Q: The target is a DUF1697 domain-containing protein from Micrococcales, and an arginine on one of its strands stands out at the site. What meets it in the starting design, a three-helix minibinder?
Target: MPVWIGFLRAVNVGKRQVRMASLRTLLEADGYEDVETHIQSGNLKVRSSTRSAAKVEADLRRAISAEFGFDVPVVVRTPAQLRTLADEAEALDSPIAADAKRYVTFMTGDLDPEGVAALHEWDVATEGARVVGNDVVLFLSDGVQAAKLSNTRIEKLTGAVGTARNITVVRALAEKWGG
Starting binder: SSKIAKSLKELLKNILKFLPEEEYDEEERDEVLEEFFIEFYFNLPEDVTDEQLKKIRKIFKKVASFVNKGEFEELEKFIDSLDDEEFKEFFEDQ

Here is the predicted structure of the unmutated complex.
Amino acid sequence: MPVWIGFLRAVNVGKRQVRMASLRTLLEADGYEDVETHIQSGNLKVRSSTRSAAKVEADLRRAISAEFGFDVPVVVRTPAQLRTLADEAEALDSPIAADAKRYVTFMTGDLDPEGVAALHEWDVATEGARVVGNDVVLFLSDGVQAAKLSNTRIEKLTGAVGTARNITVVRALAEKWGG
Amino acid sequence: SSKIAKSLKELLKNILKFLPEEEYDEEERDEVLEEFFIEFYFNLPEDVTDEQLKKIRKIFKKVASFVNKGEFEELEKFIDSLDDEEFKEFFEDQ
Repeated sequence: MPVWIGFLRAVNVGKRQVRMASLRTLLEADGYEDVETHIQSGNLKVRSSTRSAAKVEADLRRAISAEFGFDVPVVVRTPAQLRTLADEAEALDSPIAADAKRYVTFMTGDLDPEGVAALHEWDVATEGARVVGNDVVLFLSDGVQAAKLSNTRIEKLTGAVGTARNITVVRALAEKWGG
Repeated sequence: SSKIAKSLKELLKNILKFLPEEEYDEEERDEVLEEFFIEFYFNLPEDVTDEQLKKIRKIFKKVASFVNKGEFEELEKFIDSLDDEEFKEFFEDQ
């Protein structure tokens, strides 16, 4: 059965609480195998006989939303996709300061090509973006608190839903669950 | 608005709830903390003011200091202090 790496959007930052132990129990009861989670921001690994990323995303979103009582968007990647993304995101030349911090916004759905162009042409001295595969690598020199390229802004530009992680978390997940 | 203040307090309560968990080493604790901050900042309304952002940043610096020092009782007291009228009014549109 294929392995899927899932990223939950916006859990545990407000009233939308998802306890990781409850999440694991739900997924095991729903027939997913080899269920693991990593930290409270909602990073998960499952095995499923489903071979479509879009179907796995929809199935996870449906099951999790029904269990916890609010909508939880989910983005999935394969272990190989996660490893490639981690490697490529780290290898990119920064479009701003060389020591800018890096973040990955994992996107579900196709990215509007005009939105991708807008991200690449983003003209702010303290932040930049590059699309790698179907994900956005964000470079910030003034921290996330100053960023104009929020999840909401990236979603407006690209027409897709996204959730962000620090590059160090992405690397840790690639080492733990990557292909 | 008051939604920002409410959301901020909810975030800080979740940090207090999840960060003392014994399974995290120091690096994982820092990662969890930053992931909470990322999700909060990246989902703020677009009309948030620079002054509101500055206040949020000061709060997060203080929270990070408590967490790094393992001062979770002090963090809880700090979070409880954020119920006052001055804090709530700061995030309301007037």

A: That arginine is target R165. Two acids on the binder's second helix, E35 and E39, form salt bridges with it. Nearby, binder F42 lies on the apolar patch of target L138, L140 and V144. The binder's first helix runs along the target loop from N12 to Q17, and E46, in a binder loop, pairs with target R153 and K156. The structures are modelled, and every shift in binding is a computed prediction, not a laboratory result.

Q: Take the acids first. The first candidate has three edits: K to E at position 6, E to D at position 21 and E to D at position 46. K6 starts close to target K15, a like charge, and E21 has no steady contact.

A: Predicted binding is about the same as the starting design's, so nothing is carried forward. E6 now forms a salt bridge with K15, while D46 only grazes R153 and K156. Perhaps the gain and the loss offset each other, since aspartate is shorter than glutamate.

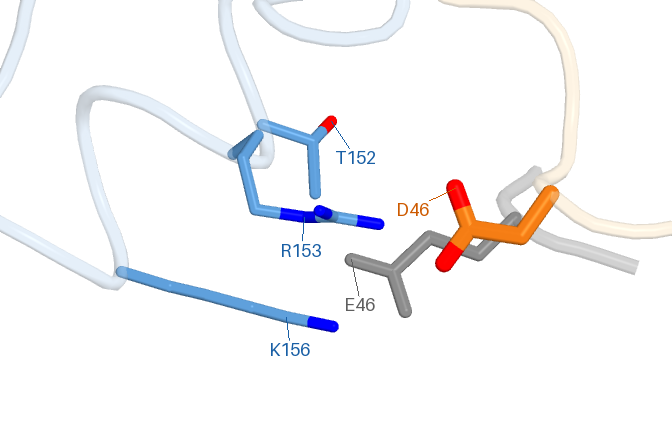
Close-up of E46D near target T152, R153 and K156, with the old side chain gray, the new one orange and the target's residues blue. Only one of the repeated predictions is pictured each time, with dashes for its possible hydrogen bonds; a bond that most other predictions lack is treated as absent in the text.

Q: What if E to D at position 46 comes with K to T at position 17? On helix 1, K17 hydrogen-bonds target Q17 but sits near R19, another positive charge.

A: The pair is predicted to be tolerated, with no real change, and the running best stays as it was. T17 has only a slight contact with R19. D46 keeps its salt bridge with R153 but not the one with K156, as might be expected of a shorter acid.

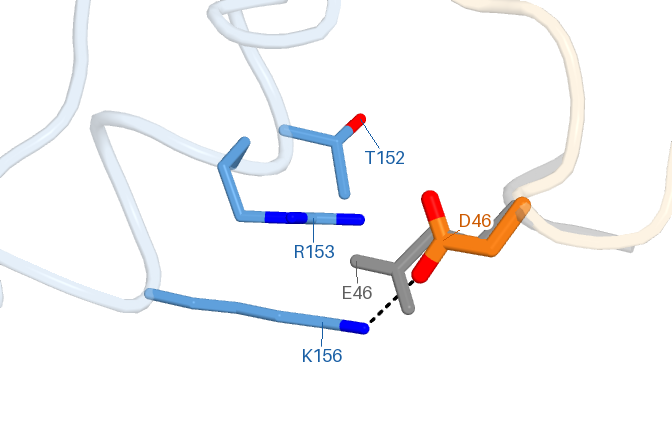
Close-up of E46D beside target T152, R153 and K156.

Q: The next candidate pairs S to T at position 7 with E to D at position 34. S7 lightly touches target V13, and E34, on helix 2, hydrogen-bonds target Y103 and N166.

A: These edits look harmless in the predictions, but bring no advantage and are not kept. T7 touches V13 as lightly as before. D34 holds N166 and loses Y103, probably because its side chain is shorter.

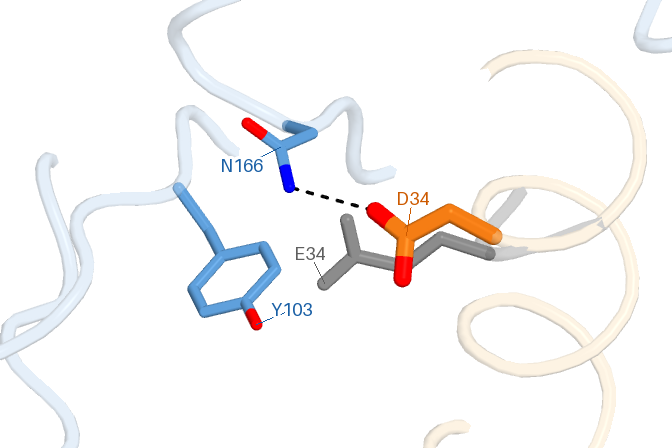
Close-up of E34D with target Y103 and N166.

Q: Now for the residue facing the arginine: E to K at position 35, with L to F at position 11 and Y to I at position 41. E35 also touches target S41 and V169, L11 packs against V13, and Y41 covers V144 and Q145.

A: The trio is predicted to be very damaging, and the running best is unchanged. The model finds no dependable pose, so new contacts can't be read. One likely contributor is K35, which would put a positive charge near R165, but the edits were not separated.

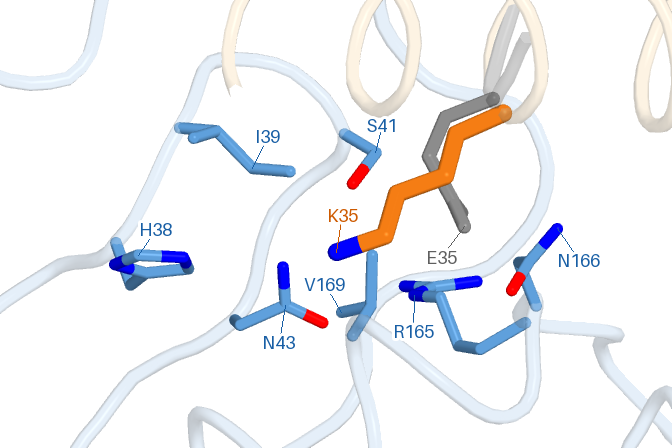
E35K laid onto the earlier design's pose, near target H38, I39, S41, N43, R165, N166 and V169.

Q: And E to G at position 35, together with E to R at position 46?

A: Predicted binding is weaker than the running best's, and neither edit is kept. Again the pose is too uncertain to interpret. R46 would replace an acid that pairs with R153 and K156 with a third positive charge, a plausible source of repulsion. How much glycine contributes is unknown.

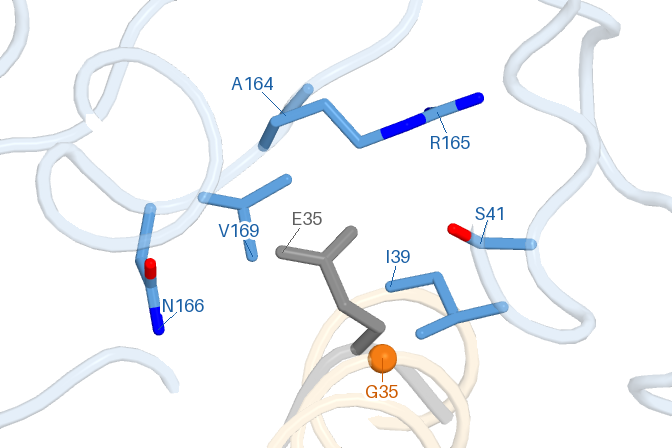
Close-up of E35G near target I39, S41, A164, R165, N166 and V169.

Q: Consider E to T at position 10 and E to K at position 31. E10 rests on target G14 and K15 from helix 1; E31 rests on V169 from helix 2.

A: The pair is predicted to be harmful, though not drastically so, and the running best stands. With no reliable placement for T10 or K31, the contacts don't show which edit is responsible.

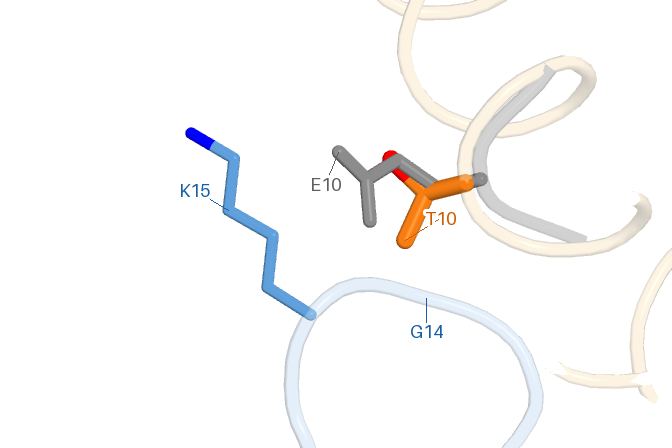
Close-up of E10T at target G14 and K15.

Q: The next candidate changes F to T at position 18 and E to L at position 34. F18 is the helix 1 aromatic lying on target N12 and Q40.

A: Predicted binding is far weaker, so both edits are dropped. The modelled pose can't be trusted in detail. Leucine at 34 could not make the hydrogen bonds that E34 makes to Y103 and N166, which may be part of the problem; the share due to F18 is unresolved.

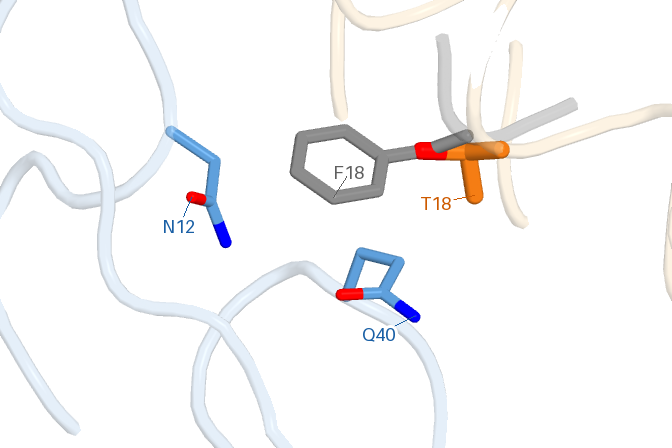
Close-up of F18T next to target N12 and Q40.

Q: What about a different side chain at 18: F to M, with K to P at position 17 and E to K at position 31?

A: This too is predicted to be severely damaging, and nothing is carried forward. The interface isn't placed with confidence. Proline tends to disrupt a helix, and position 17 lies within helix 1, so P17 is a reasonable suspect, though not a proven one.

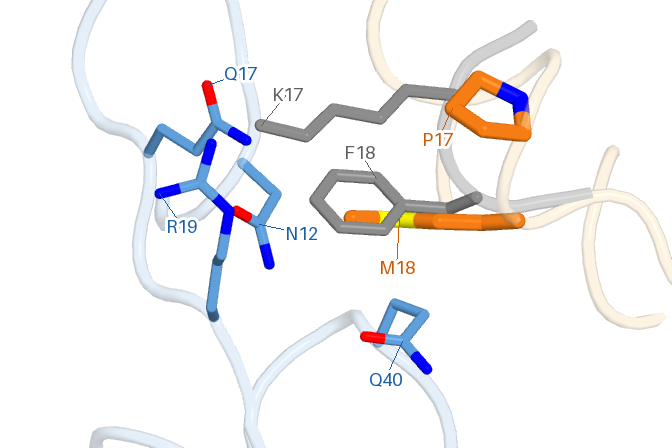
Close-up of F18M and K17P near target N12, Q17, R19 and Q40.

Q: Helix 2 again: E to N at position 39 and Y to E at position 41. E39 pairs with R165, hydrogen-bonds T163 and touches V13.

A: Against the running best, the predicted loss is large, and the edits are left out. No firm pose emerges. E41 would put a charge where an aromatic ring had covered apolar V144, which probably doesn't suit the patch, but N39 could matter as well.

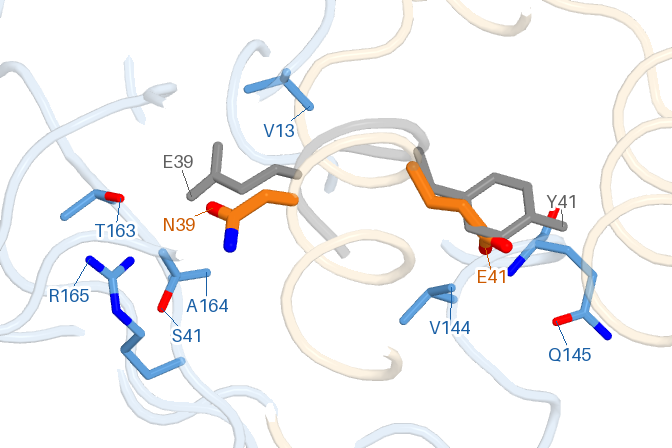
Close-up of E39N and Y41E near target V13, S41, V144, Q145, T163, A164 and R165.

Q: Next, L to T at position 11 and E to Q at position 35. L11 packs against V13; E35 holds R165 by a salt bridge and also hydrogen-bonds the backbone of N166.

A: Predicted binding is much stronger, and both edits join the running best. T11 hydrogen-bonds the backbone of G14. Q35 gives up the salt bridge but still lies against S41 and R165 and hydrogen-bonds the backbone of A164. A neutral, polar side chain may suit this strand edge, though the two edits' shares are unknown.

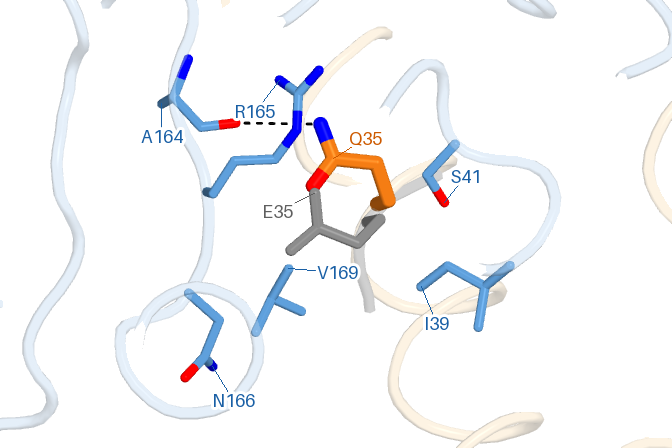
Close-up of E35Q with target I39, S41, A164, R165, N166 and V169.

Q: On that new running best, try F to Q at position 36 and R to H at position 57. F36 lies on target N12 from helix 2, and R57 lies on Q145 from helix 3.

A: The pair is predicted to be advantageous and is carried forward. Q36 stays against N12 and adds hydrogen bonds to the backbone of V11 and N12; H57 still covers Q145. The likely benefit is a polar side chain meeting exposed loop backbone, but the edits came together.

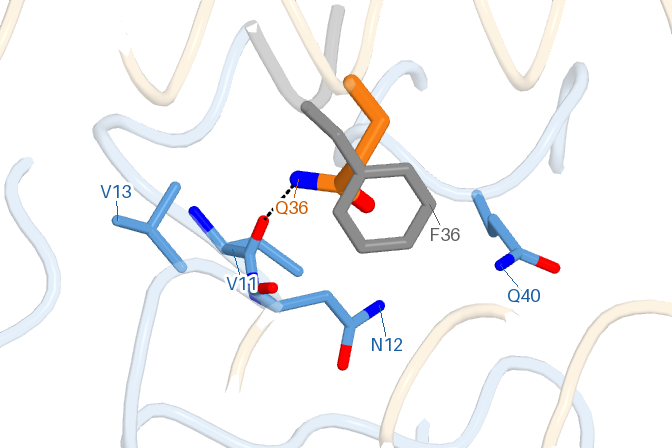
Close-up of F36Q at target V11, N12, V13 and Q40.

Q: Now three on the first helix and the start of the second: N to Y at position 14, E to Y at position 21 and E to M at position 28. N14 hydrogen-bonds Q17 and the backbone of N12 and G14, E21 now pairs with R19, and E28 grazes I39.

A: Predicted binding is weaker, so the running best is kept. Y14 does reach N12 and Q40, and M28 grazes H38, I39 and T168. Y21, however, has no steady contact, and losing its acid's pairing with R19 may cost more than the added contacts return.

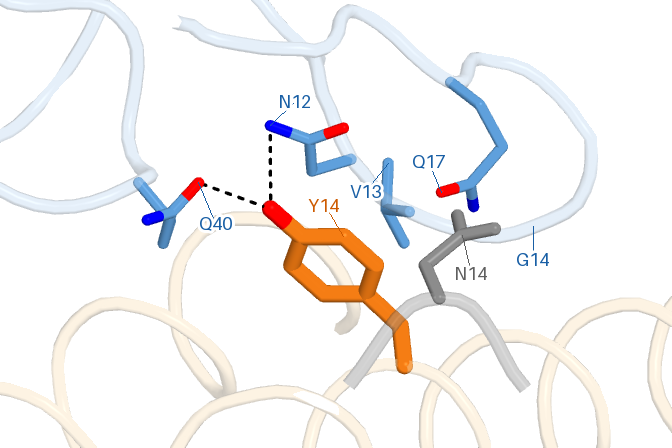
Close-up of N14Y among target N12, V13, G14, Q17 and Q40.

Q: F to T at position 18 returns, now with E to S at position 10 and E to W at position 22. In the running best, F18 touches N12, Q17 and R19, E10 touches G14, and E22 pairs with R24.

A: This time there is no clear predicted change, and the edits are not adopted. S10 still meets G14, T18 keeps only R19, and W22 trades its salt bridge for contact with Q40. The large new aromatic at 22 may make up for the smaller side chain at 18.

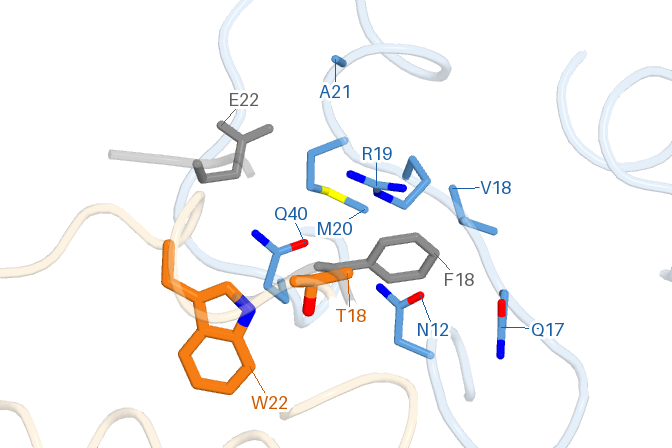
Close-up of F18T and E22W near target N12, Q17, V18, R19, M20, A21 and Q40.

Q: What if aromatics go back in: T to F at position 11 and Q to F at position 36, with Y to N at position 41?

A: The candidate is predicted to be very damaging and leaves the running best untouched. Its pose is unsettled. F36 can't supply the side-chain hydrogen bonds Q36 makes to the loop backbone, one probable cost among three untested separately.

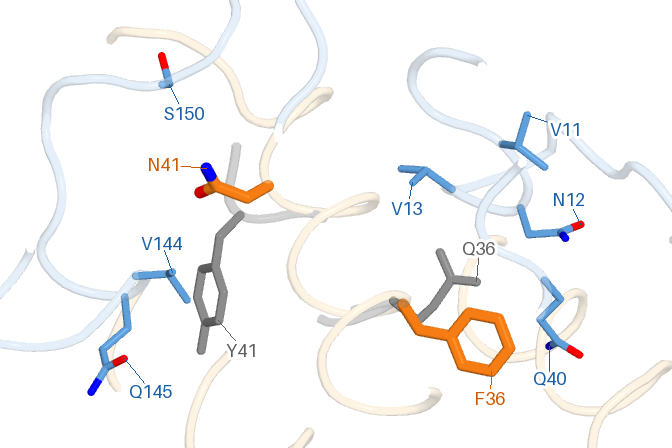
Q36F and Y41N laid onto the earlier design's pose, near target V11, N12, V13, Q40, V144, Q145 and S150.

Q: Three more on helix 2: E to D at position 39, Y to M at position 41 and N to D at position 43. E39 pairs with R165 and hydrogen-bonds the backbone of A10, Y41 covers V144 and Q145, and N43 hydrogen-bonds R9 and N151.

A: Predicted binding is stronger, and all three are carried forward. D39 gives up R165 and hydrogen-bonds S41, M41 covers the same two residues as the tyrosine, and D43 forms a salt bridge with R9. That new pairing of opposite charges is a likely help, though not an isolated one.

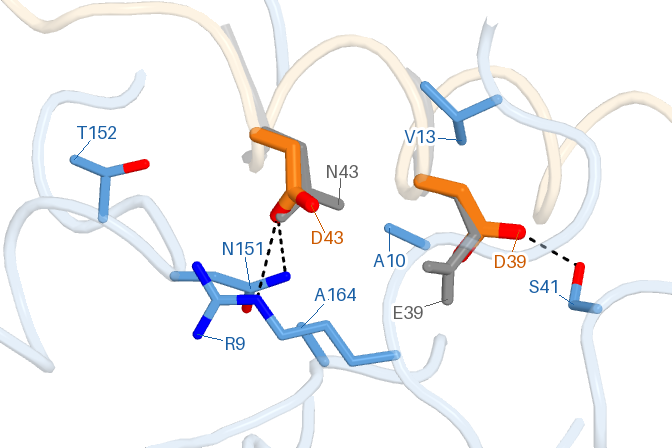
Close-up of E39D and N43D near target R9, A10, V13, S41, N151, T152 and A164.

Q: Then E to D at position 10 and L to K at position 53, where L53 lies on Q145 from helix 3?

A: Both are predicted to be tolerated, without improving on the running best, which stays. D10 still touches G14. K53 stays on Q145 and adds a hydrogen bond to the backbone of A147, but elsewhere Q36 loses its bond to S41, so gains and losses may roughly cancel.

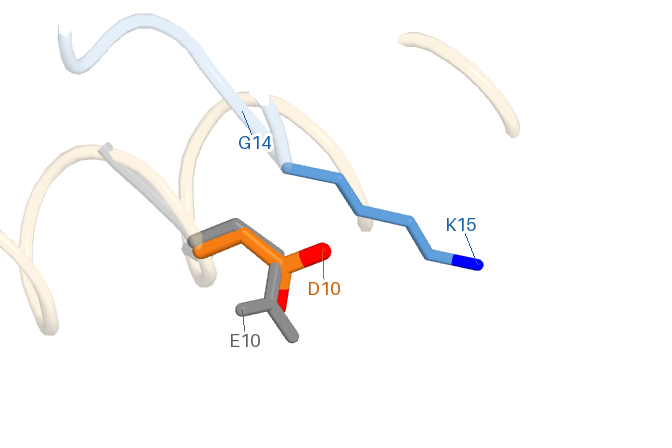
Close-up of E10D at target G14 and K15.

Q: Finally, S to D at position 7 and F to I at position 18?

A: The predictions show no meaningful difference, so neither edit is adopted. D7 rests on G14. I18 touches R19 and Q40 but no longer N12 or Q17, perhaps because it is smaller than phenylalanine.

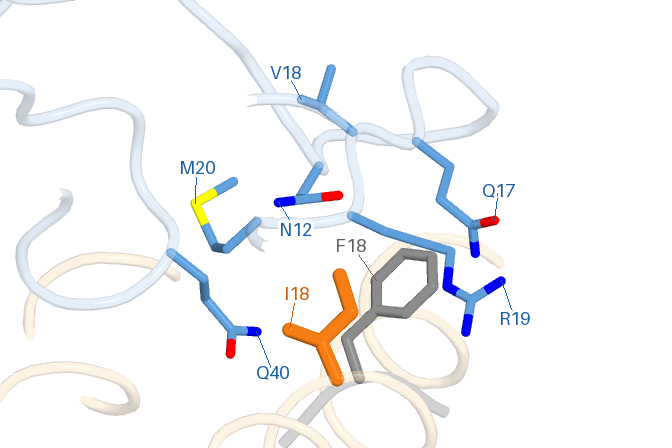
Close-up of F18I near target N12, Q17, V18, R19, M20 and Q40.

Q: Which design stands at the end?

A: The best is the running best with T11, Q35, Q36, D39, M41, D43 and H57, predicted to bind far more strongly than the start. Whether it binds in reality is unknown. Its sequence: SSKIAKSLKETLKNILKFLPEEEYDEEERDEVLEQQFIDFMFDLPEDVTDEQLKKIHKIFKKVASFVNKGEFEELEKFIDSLDDEEFKEFFEDQ

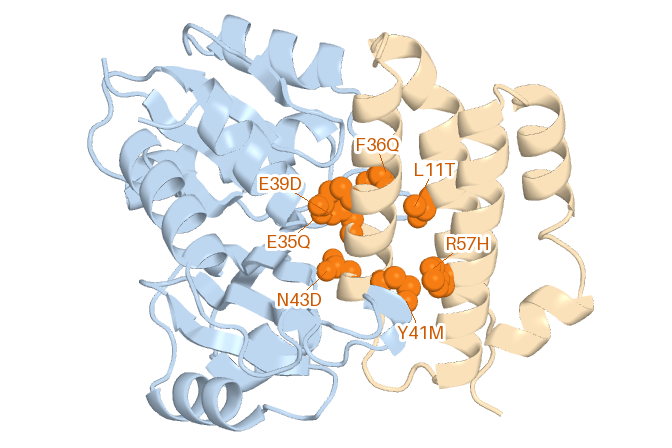
The whole final complex, target pale blue and binder pale orange, with the side chains that differ from the start as orange spheres.

Q: So what does this target want from a binder?

A: The predictions favor a second helix that is polar where it meets the strand edge and loop, and apolar farther along. Position 35 favors glutamine; lysine and glycine appeared only in weaker candidates. R165 does not seem to need a salt bridge, since the final design has none there. Position 36 favors a side chain that can hydrogen-bond, and position 39 accepts a short acid near S41. At 41, methionine or tyrosine can cover V144 and Q145, while F42 fills the neighboring apolar patch throughout.

Acids suit the target's positive rim: D43 by R9, E21 by R19, E22 by R24, and E46 by R153 and K156. On helix 1, T11 and N14 serve the loop backbone around N12 and G14. Position 18 is more forgiving, as isoleucine is tolerated and threonine's result depends on its companions.

What to avoid, with the doubt that combined edits leave, is phenylalanine at 11 or 36, proline at 17, lysine at 31 or 35, arginine at 46, and a charge at 41.